A minibinder against the ribonuclease P protein component of Thalassospira

Target sequence: MTVTVERLKKRADFLRVAGTRRKWVTDGLILQGAPRPGIQPEDQSAGEDRFARIGFTVTKKVGKAVVRNRVRRRLRAVADLLAPDMALSGWDYVVIGRQQTIERPFDALVEDMRTALRRIPDAKPSSADRSRPSRGRGKAKGGKRQAGGSVK

Starting binder sequence: GYEDMSEFEKFNYLEEVAAEKLLENGIDVEEKYEVPLSILVMYYDDAKNEKEVQEKADKIVEMMKSYVSPDNTEEEVKEIADKIMKEEFDVDQ

Predicted structure:
């Protein structure tokens, strides 16, 4: 089944999605995603709205405006291929361009997005190690670097 | 080492390093500043090695300190995140 995909345009909505801290980082892009307000978490499969919204942004460090616009256009094209079949109704998504997006082959960006869209519903809010109950952050920070394991 | 991490691991590592440095500066990210930190990490997520991670984390601390006040409300923290996104990202266009 396919979903209607609309643009996410308001910065307030970008911030709301960022506030959920649900993300997936790939070589060529970062995807954030969250259920839209008013949809109960336990009933997400029912979807009160029949559409998804996707916004696109890129850091200004990526380059000059023409480069940033090209990155957004490439990411939009990738999303247009995949989102009707993979995005969840009632969800808002933000696709963030990275510096690596500039030269990454289009087919690789498609696979990046495919992976991110598949994984984002089960992604936990970031920094699972930072949310451990041990309370190691504030007082007993005596550890070495914590390379979070690649097996995740 | 750092260069062998996945991109997901690299992002999280910078975030952890920055959070530790912020806590050392009296800013407890886990209580209210997780969103501004995450946005800044996205901006600085191009570190190539451990030295650059430390340098970018220091810049994140400097930026966060320029926005944060001792008693920010949750609404003020959202305004901080909005300002960072408006200044450093192409959105709303």
């Amino acid at each position: 089944m396919t979903v209607t995909v609309e643009r996410l345009k308001k910065r307030a909505d970008f911030l709301r999605v960022a506030g959920t801290r649900r993300k997936w980082v790939t070589d060529g892009l970062i995807l954030q995603g969250a259920p839209r307000p008013g949809i109960q978490p336990e009933d997400q499969s029912a979807g009160e709205d029949r559409f998804a919204r996707i916004g696109f942004t890129v850091t200004k460090k990526v380059g000059k405006a023409v480069v940033r616009n090209r990155v957004r256009r490439r990411l939009r094209a990738v999303a247009d291929l995949l989102a009707p079949d993979m995005a969840l109704s009632g969800w808002d998504y933000v696709v963030i361009g990275r510096q690596q997006t500039i030269e990454r082959p289009f087919d690789a960006l498609v696979e990046d997005m495919r992976t991110a869209l598949r994984r984002i519903p089960d992604a936990k809010p970031s920094s699972a190690d930072r949310s451990r109950p041990s309370r190691g952050r504030g007082k007993a920070k005596g550890g070495k670097r914590q390379a979070g394991g690649s097996v995740k | 080492g750092y260069e062998d991490m996945s991109e997901f691991e690299k992002f999280n590592y910078l975030e952890e390093v920055a959070a530790e440095k912020l806590l050392e500066n009296g800013i407890d990210v886990e209580e209210k500043y997780e969103v501004p930190l995450s946005i800044l990490v996205m901006y600085y997520d191009d570190a190539k090695n451990e030295k650059e991670v430390q340098e970018k984390a220091d810049k994140i601390v400097e930026m966060m300190k320029s926005y944060v006040s001792p008693d920010n409300t949750e609404e003020e923290v959202k305004e901080i995140a909005d300002k960072i996104m408006k200044e450093e990202f192409d959105v709303d266009q």

The site is rich in positive charge. Binder helix 1 lies along the target strand bearing Lys23 and Val25, while helix 2 reaches Arg21, Ile96 and Thr59. Helix 4 rests against target Arg11 and Leu15. A short binder strand follows, pairing with the target backbone at Thr57 and Val58, beside Arg68 and Arg72.

All structures and binding effects described here are computed, and only experiments could confirm them. Each variant is made from, and compared with, the working design, the best one up to that point.

Variant 1. E34L leaves predicted binding essentially unchanged. In helix 2, Glu34 forms a salt bridge and a backbone hydrogen bond with target Arg21. Leucine retains only nonpolar contact with that arginine, and the binder settles in a somewhat different position. The polar links appear dispensable, and the starting sequence remains the working design.

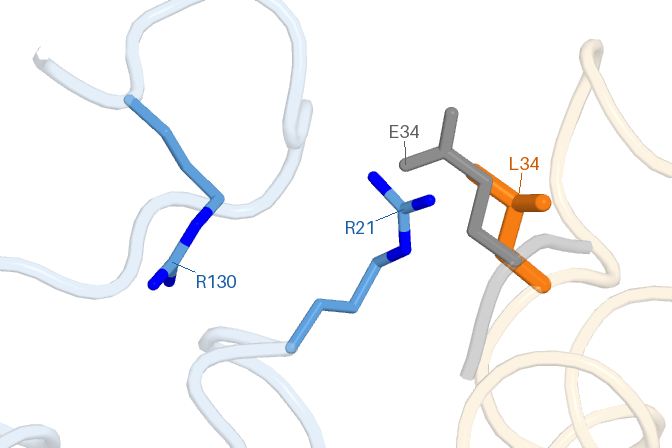
E34L near target Arg21 and Arg130, with the old side chain in gray, the new one in orange and target residues in blue. Throughout, dashed lines are the polar contacts of just the one model drawn; the text counts only contacts that most of the models share.

Variant 2. With E16R, predicted affinity holds level. Glu16 in helix 1 has no persistent partner on the target, whereas the longer arginine reaches Pro133 in the target's tail. This peripheral contact seems to add little, and the substitution is not kept.

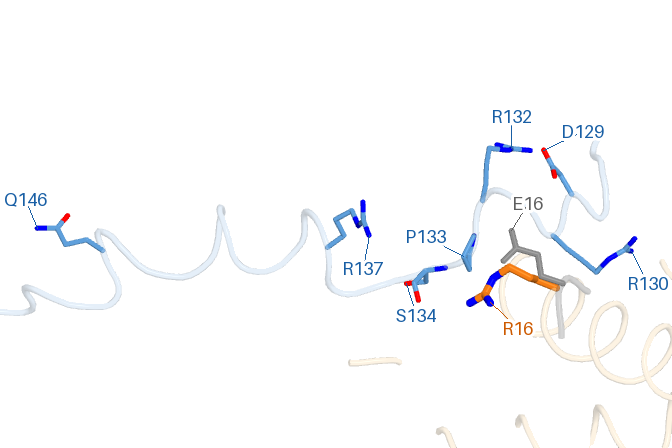
E16R with target Arg132, Pro133 and neighboring tail residues.

Variant 3. E7M+D90N is predicted to weaken binding. In helix 1, Met7 still lies against target Thr26 and Asp27 but gives up the salt bridge that Glu7 makes with Arg98. On the binder strand, Asn90 preserves the backbone bonds to target Thr57 and Val58, while the salt bridges to Arg68 and Arg72 become hydrogen bonds. The binder also moves, losing contacts with target Arg11, Arg21 and Arg98 elsewhere. Removing acids from a basic site is a plausible cause, although neither substitution can be blamed separately. Both are dropped.

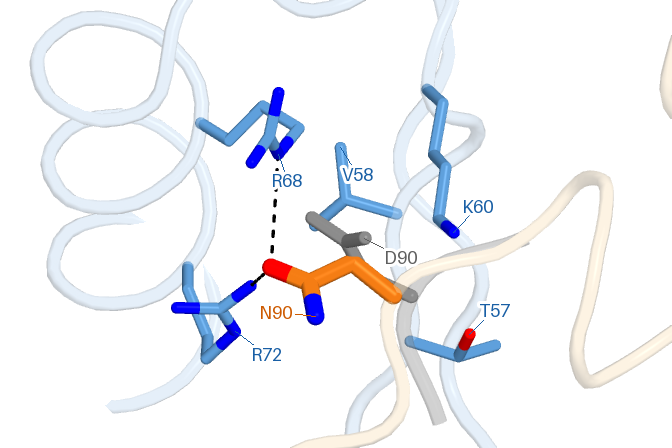
D90N with target Thr57, Val58, Arg68 and Arg72.

Variant 4. D45W+D90N ranks worse than the working design. Asp45, in the loop after helix 2, holds target Arg98 through a salt bridge and a backbone hydrogen bond. Tryptophan trades these for packing against Val25, Ile30 and Arg98. Asn90 keeps its backbone bonds and a hydrogen bond to target Arg68 but loses Arg72, and the binder repositions. Added nonpolar contact apparently fails to repay the lost charge pairs. The pair is rejected, with the share of D90N again unresolved.

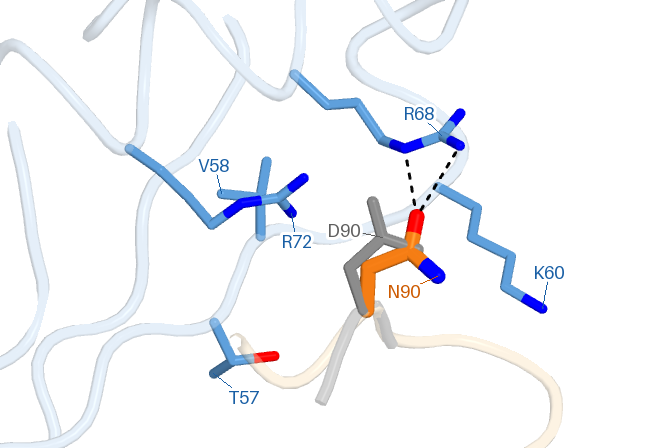
D90N beside target Val58, Lys60, Arg68 and Arg72.

Variant 5. F8N is predicted to strengthen binding greatly. Phe8 in helix 1 simply rests against target Val25. Asparagine touches both Trp24 and Val25 and also forms a hydrogen bond to the Val25 backbone. An exposed strand edge offers polar groups that a phenyl ring cannot satisfy, which probably explains the advantage of a small amide. The gain comes despite the loss of binder Glu15's salt bridge to Arg21 and Val91's contact with Arg11. This variant becomes the working design.

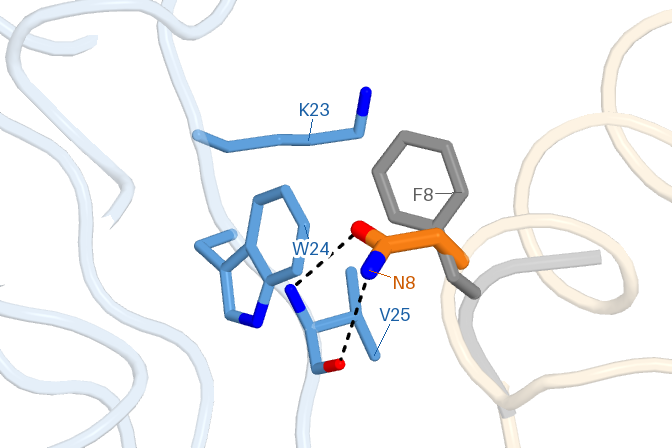
F8N with target Lys23, Trp24 and Val25.

Variant 6. Predicted affinity falls with N8S. Serine preserves the hydrogen bond to the backbone of target Val25, but the shorter side chain no longer fits against Trp24 and Val25. The bond alone thus seems insufficient to match asparagine, which stays.

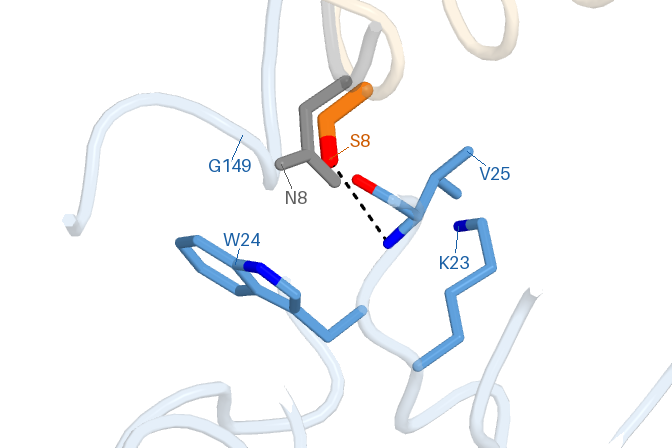
N8S next to target Lys23, Trp24 and Val25.

Variant 7. For N8V+D45P, predicted binding is weaker. Val8 maintains contact with target Trp24 and Val25 but has no polar group for the strand edge. Pro45 retains the backbone bond to target Arg98 without the salt bridge. Binder Asp46 switches from Lys61 to Arg98, and new contacts form with target Arg130 and Phe14. The result fits a need for the hydrogen bond at position 8, though proline may also contribute. Neither substitution is retained.

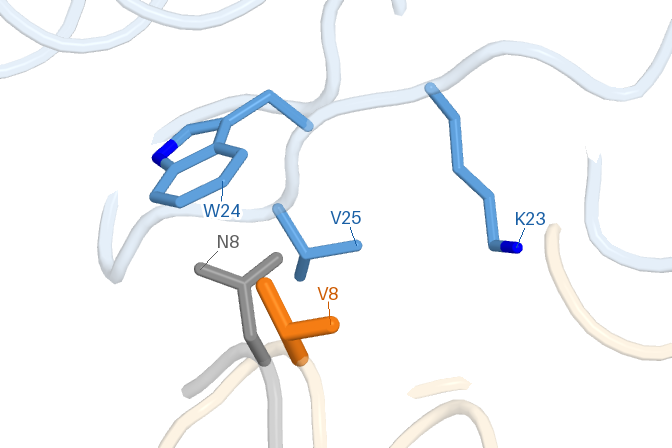
N8V with target Lys23, Trp24 and Val25.

Variant 8. E30W makes no appreciable difference to predicted affinity. Glu30, in the loop between helices 1 and 2, only grazes target Arg130, and tryptophan likewise just brushes Arg21 and Arg132. Binder Val35 loses its contact with Arg21. The large ring evidently finds no pocket, and the working design stands.

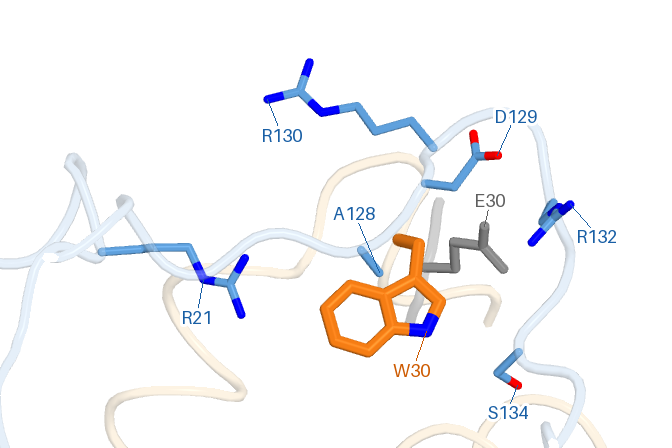
E30W near target Arg21, Arg130 and Arg132.

Variant 9. Y43L+K78Y ranks better. At the end of helix 2, leucine keeps the contact of Tyr43 with target Thr59 and releases Lys61. In helix 4, Lys78 has no lasting partner, whereas tyrosine lies against target Leu15, a nonpolar surface suited to an aromatic ring. Lys61 also loses its salt bridge with binder Asp46 and its unfavorable closeness to binder Lys56. Either the new packing or this rearrangement could account for the gain, so the credit belongs to the pair. Both join Asn8 in the working design.

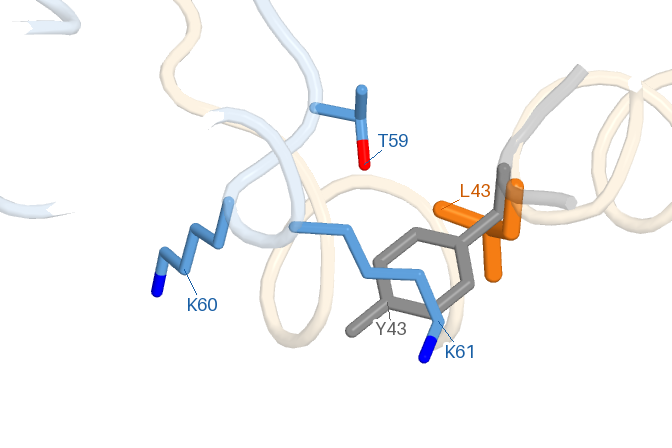
Y43L with target Thr59, Lys60 and Lys61.

Variant 10. N8S, now in the updated working design, is predicted to weaken binding. Serine again bonds to the backbone of target Val25 without asparagine's close fit against that residue. The hydrogen bond from binder Asn12 to target Lys23 also disappears. The same result in both backgrounds supports a role for side-chain size, and Asn8 remains.

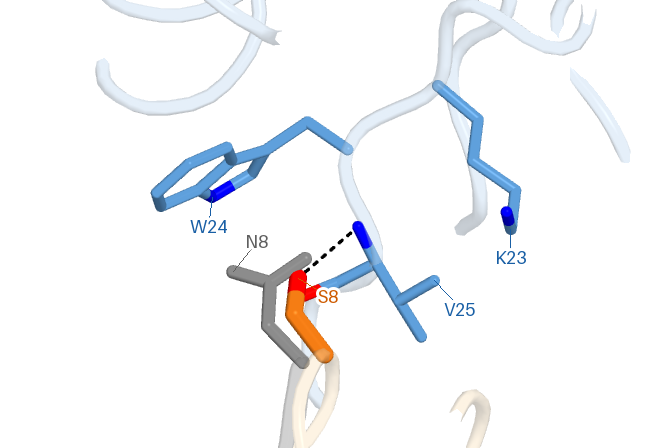
N8S beside target Lys23, Trp24 and Val25.

Variant 11. Predicted binding is about the same with F89M. On the binder strand, Phe89 covers target Thr59. Flexible methionine reaches both Thr57 and Thr59, and binder Met85 gains contact with target Phe14. Either hydrophobic side chain appears adequate, so phenylalanine is left in place.

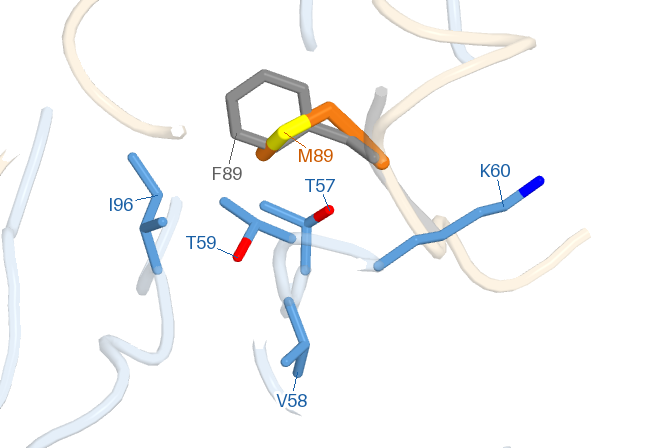
F89M with target Thr57, Thr59 and Ile96.

Variant 12. E20M has no clear effect on predicted affinity. Neither glutamate nor methionine at this helix 1 position engages the target consistently, so there is little at the interface to gain or lose. The substitution is set aside.

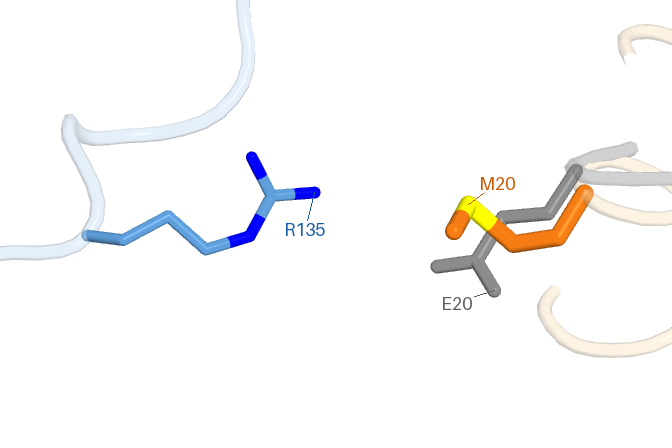
E20M with target Arg135.

Variant 13. V41I+E88Y ranks level with the working design. Position 41 in helix 2 makes no regular target contact as valine or isoleucine. At the end of helix 4, residue 88 bonds to target Lys60 from backbone to backbone, which tyrosine does as readily as glutamate. Nearby, binder Met42 gains contact with Ile30, and Leu43 forms a backbone bond to Lys61 as Tyr44 loses touch with it. The pair is not carried forward.

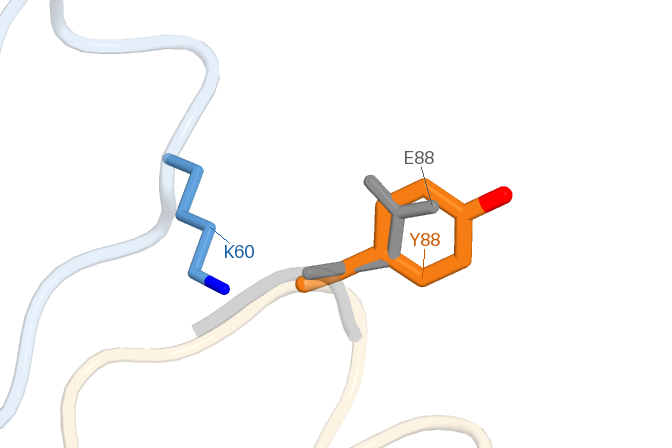
E88Y with target Lys60.

Variant 14. Predicted affinity neither rises nor falls appreciably with E88D. The shorter acid preserves the main-chain hydrogen bond to target Lys60. This fits a position that works through its backbone, and Glu88 stays.

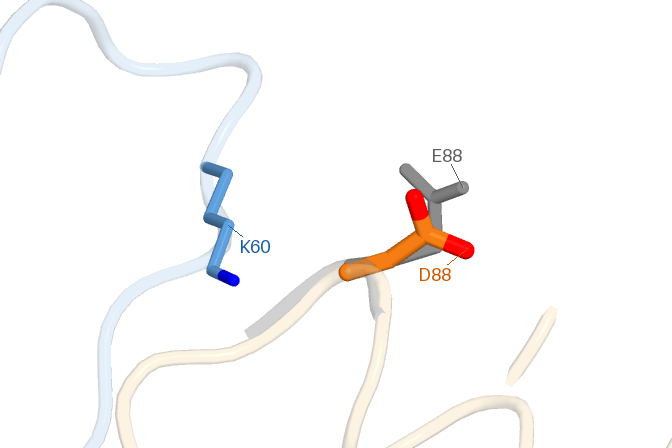
E88D with target Lys60.

Variant 15. With N8K, predicted affinity falls sharply. Lysine loses both the hydrogen bond and the close fit to target Val25, making only glancing contact with Lys23, Trp24 and Val25. Binder Asn12 also loses its bond to Lys23. A long, positive side chain probably suits neither the short reach to the strand nor the neighboring target lysine. Asn8 is retained.

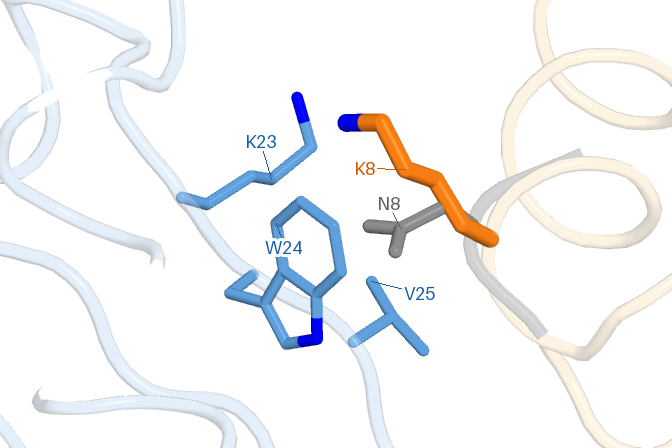
N8K with target Lys23, Trp24 and Val25.

Variant 16. L23D+E88Y leaves the ranking essentially where it was. Leu23 in binder helix 1 has no stable target contact, and aspartate only skims Arg137 in the tail. Tyr88 again keeps the backbone bond to target Lys60. Target Lys61 gains a backbone bond from binder Leu43 but also approaches the like-charged Lys56. An acid without a firm partner seems to offer little, and neither substitution is adopted.

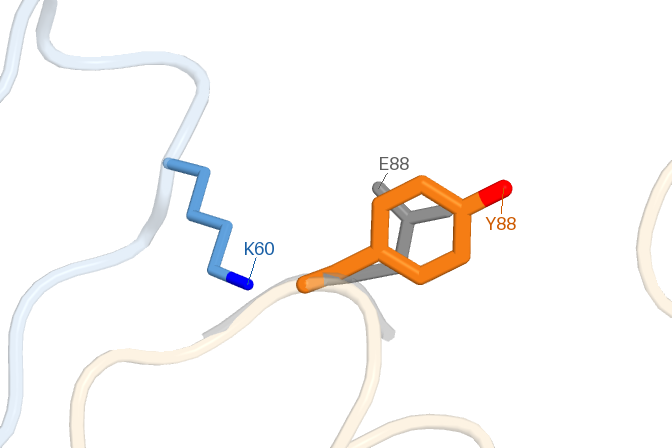
E88Y next to target Lys60.

Variant 17. E34L+D46E yields no net change in predicted binding. Leu34 again gives up the salt bridge to target Arg21 while staying against it. In the loop after helix 2, Asp46 scarcely reaches target Gln99, whereas the longer glutamate forms a salt bridge with Arg98 and hydrogen bonds to the backbone of Gln99 and Gln100. Binder Asp45 meanwhile loses its backbone bond to Arg98. Gains and losses may cancel, but the contacts do not settle this. The working design is unchanged.

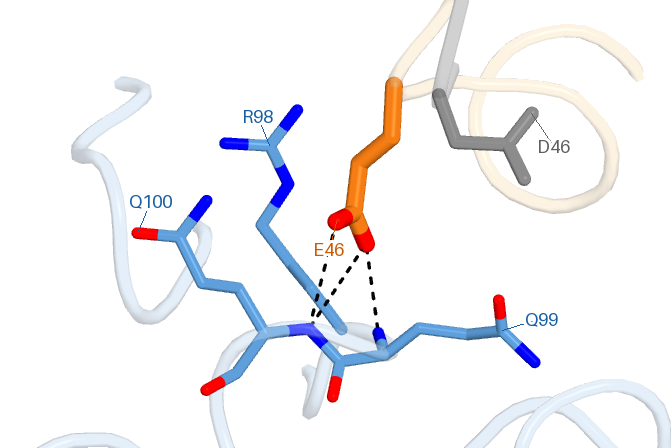
D46E with target Arg98, Gln99 and Gln100.

The best design is variant 9, which carries F8N+Y43L+K78Y. Its predicted binding is far stronger than that of the starting binder, and its interface is modelled with confidence.

Final binder sequence: GYEDMSENEKFNYLEEVAAEKLLENGIDVEEKYEVPLSILVMLYDDAKNEKEVQEKADKIVEMMKSYVSPDNTEEEVYEIADKIMKEEFDVDQ

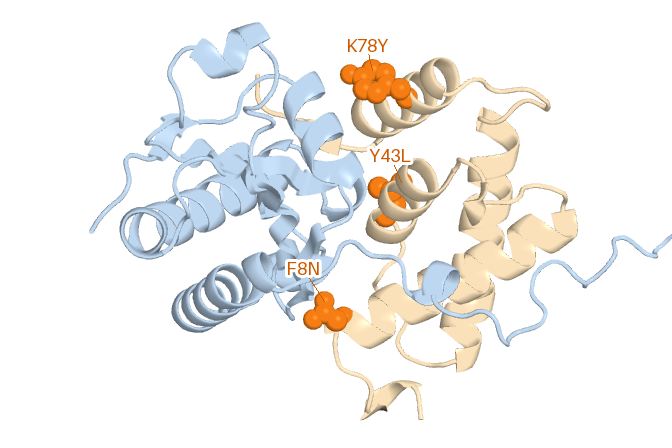
The final complex, with the target in pale blue, the binder in pale orange and side chains that differ from the start as orange spheres.

The predictions favor, above all, asparagine at binder position 8, where it both hydrogen-bonds to the backbone of target Val25 and fits against that residue. Phenylalanine, serine and lysine each fare worse, as does valine when combined with Pro45. Leu43 against target Thr59 and Tyr78 against Leu15 are favored as a pair, and position 89 accepts phenylalanine or methionine. Binder Phe11, Met42, Met85 and Val91 supply further nonpolar contact, although their importance is untested.

The predictions also favor keeping acids where they meet target arginines: Glu7 and Asp45 at Arg98, and Asp90 at Arg68 and Arg72. Every variant that removes any of these ranks worse, though always with another substitution present. The salt bridge from Glu34 appears optional, and position 88 serves through its backbone whether it is glutamate, aspartate or tyrosine. Added bulk or charge at the margins, as at positions 16, 23 and 30, brings no predicted benefit. The changes to avoid are those that neutralize the acids at Arg98, Arg68 and Arg72 or replace the amide at position 8, especially with a long, positive side chain.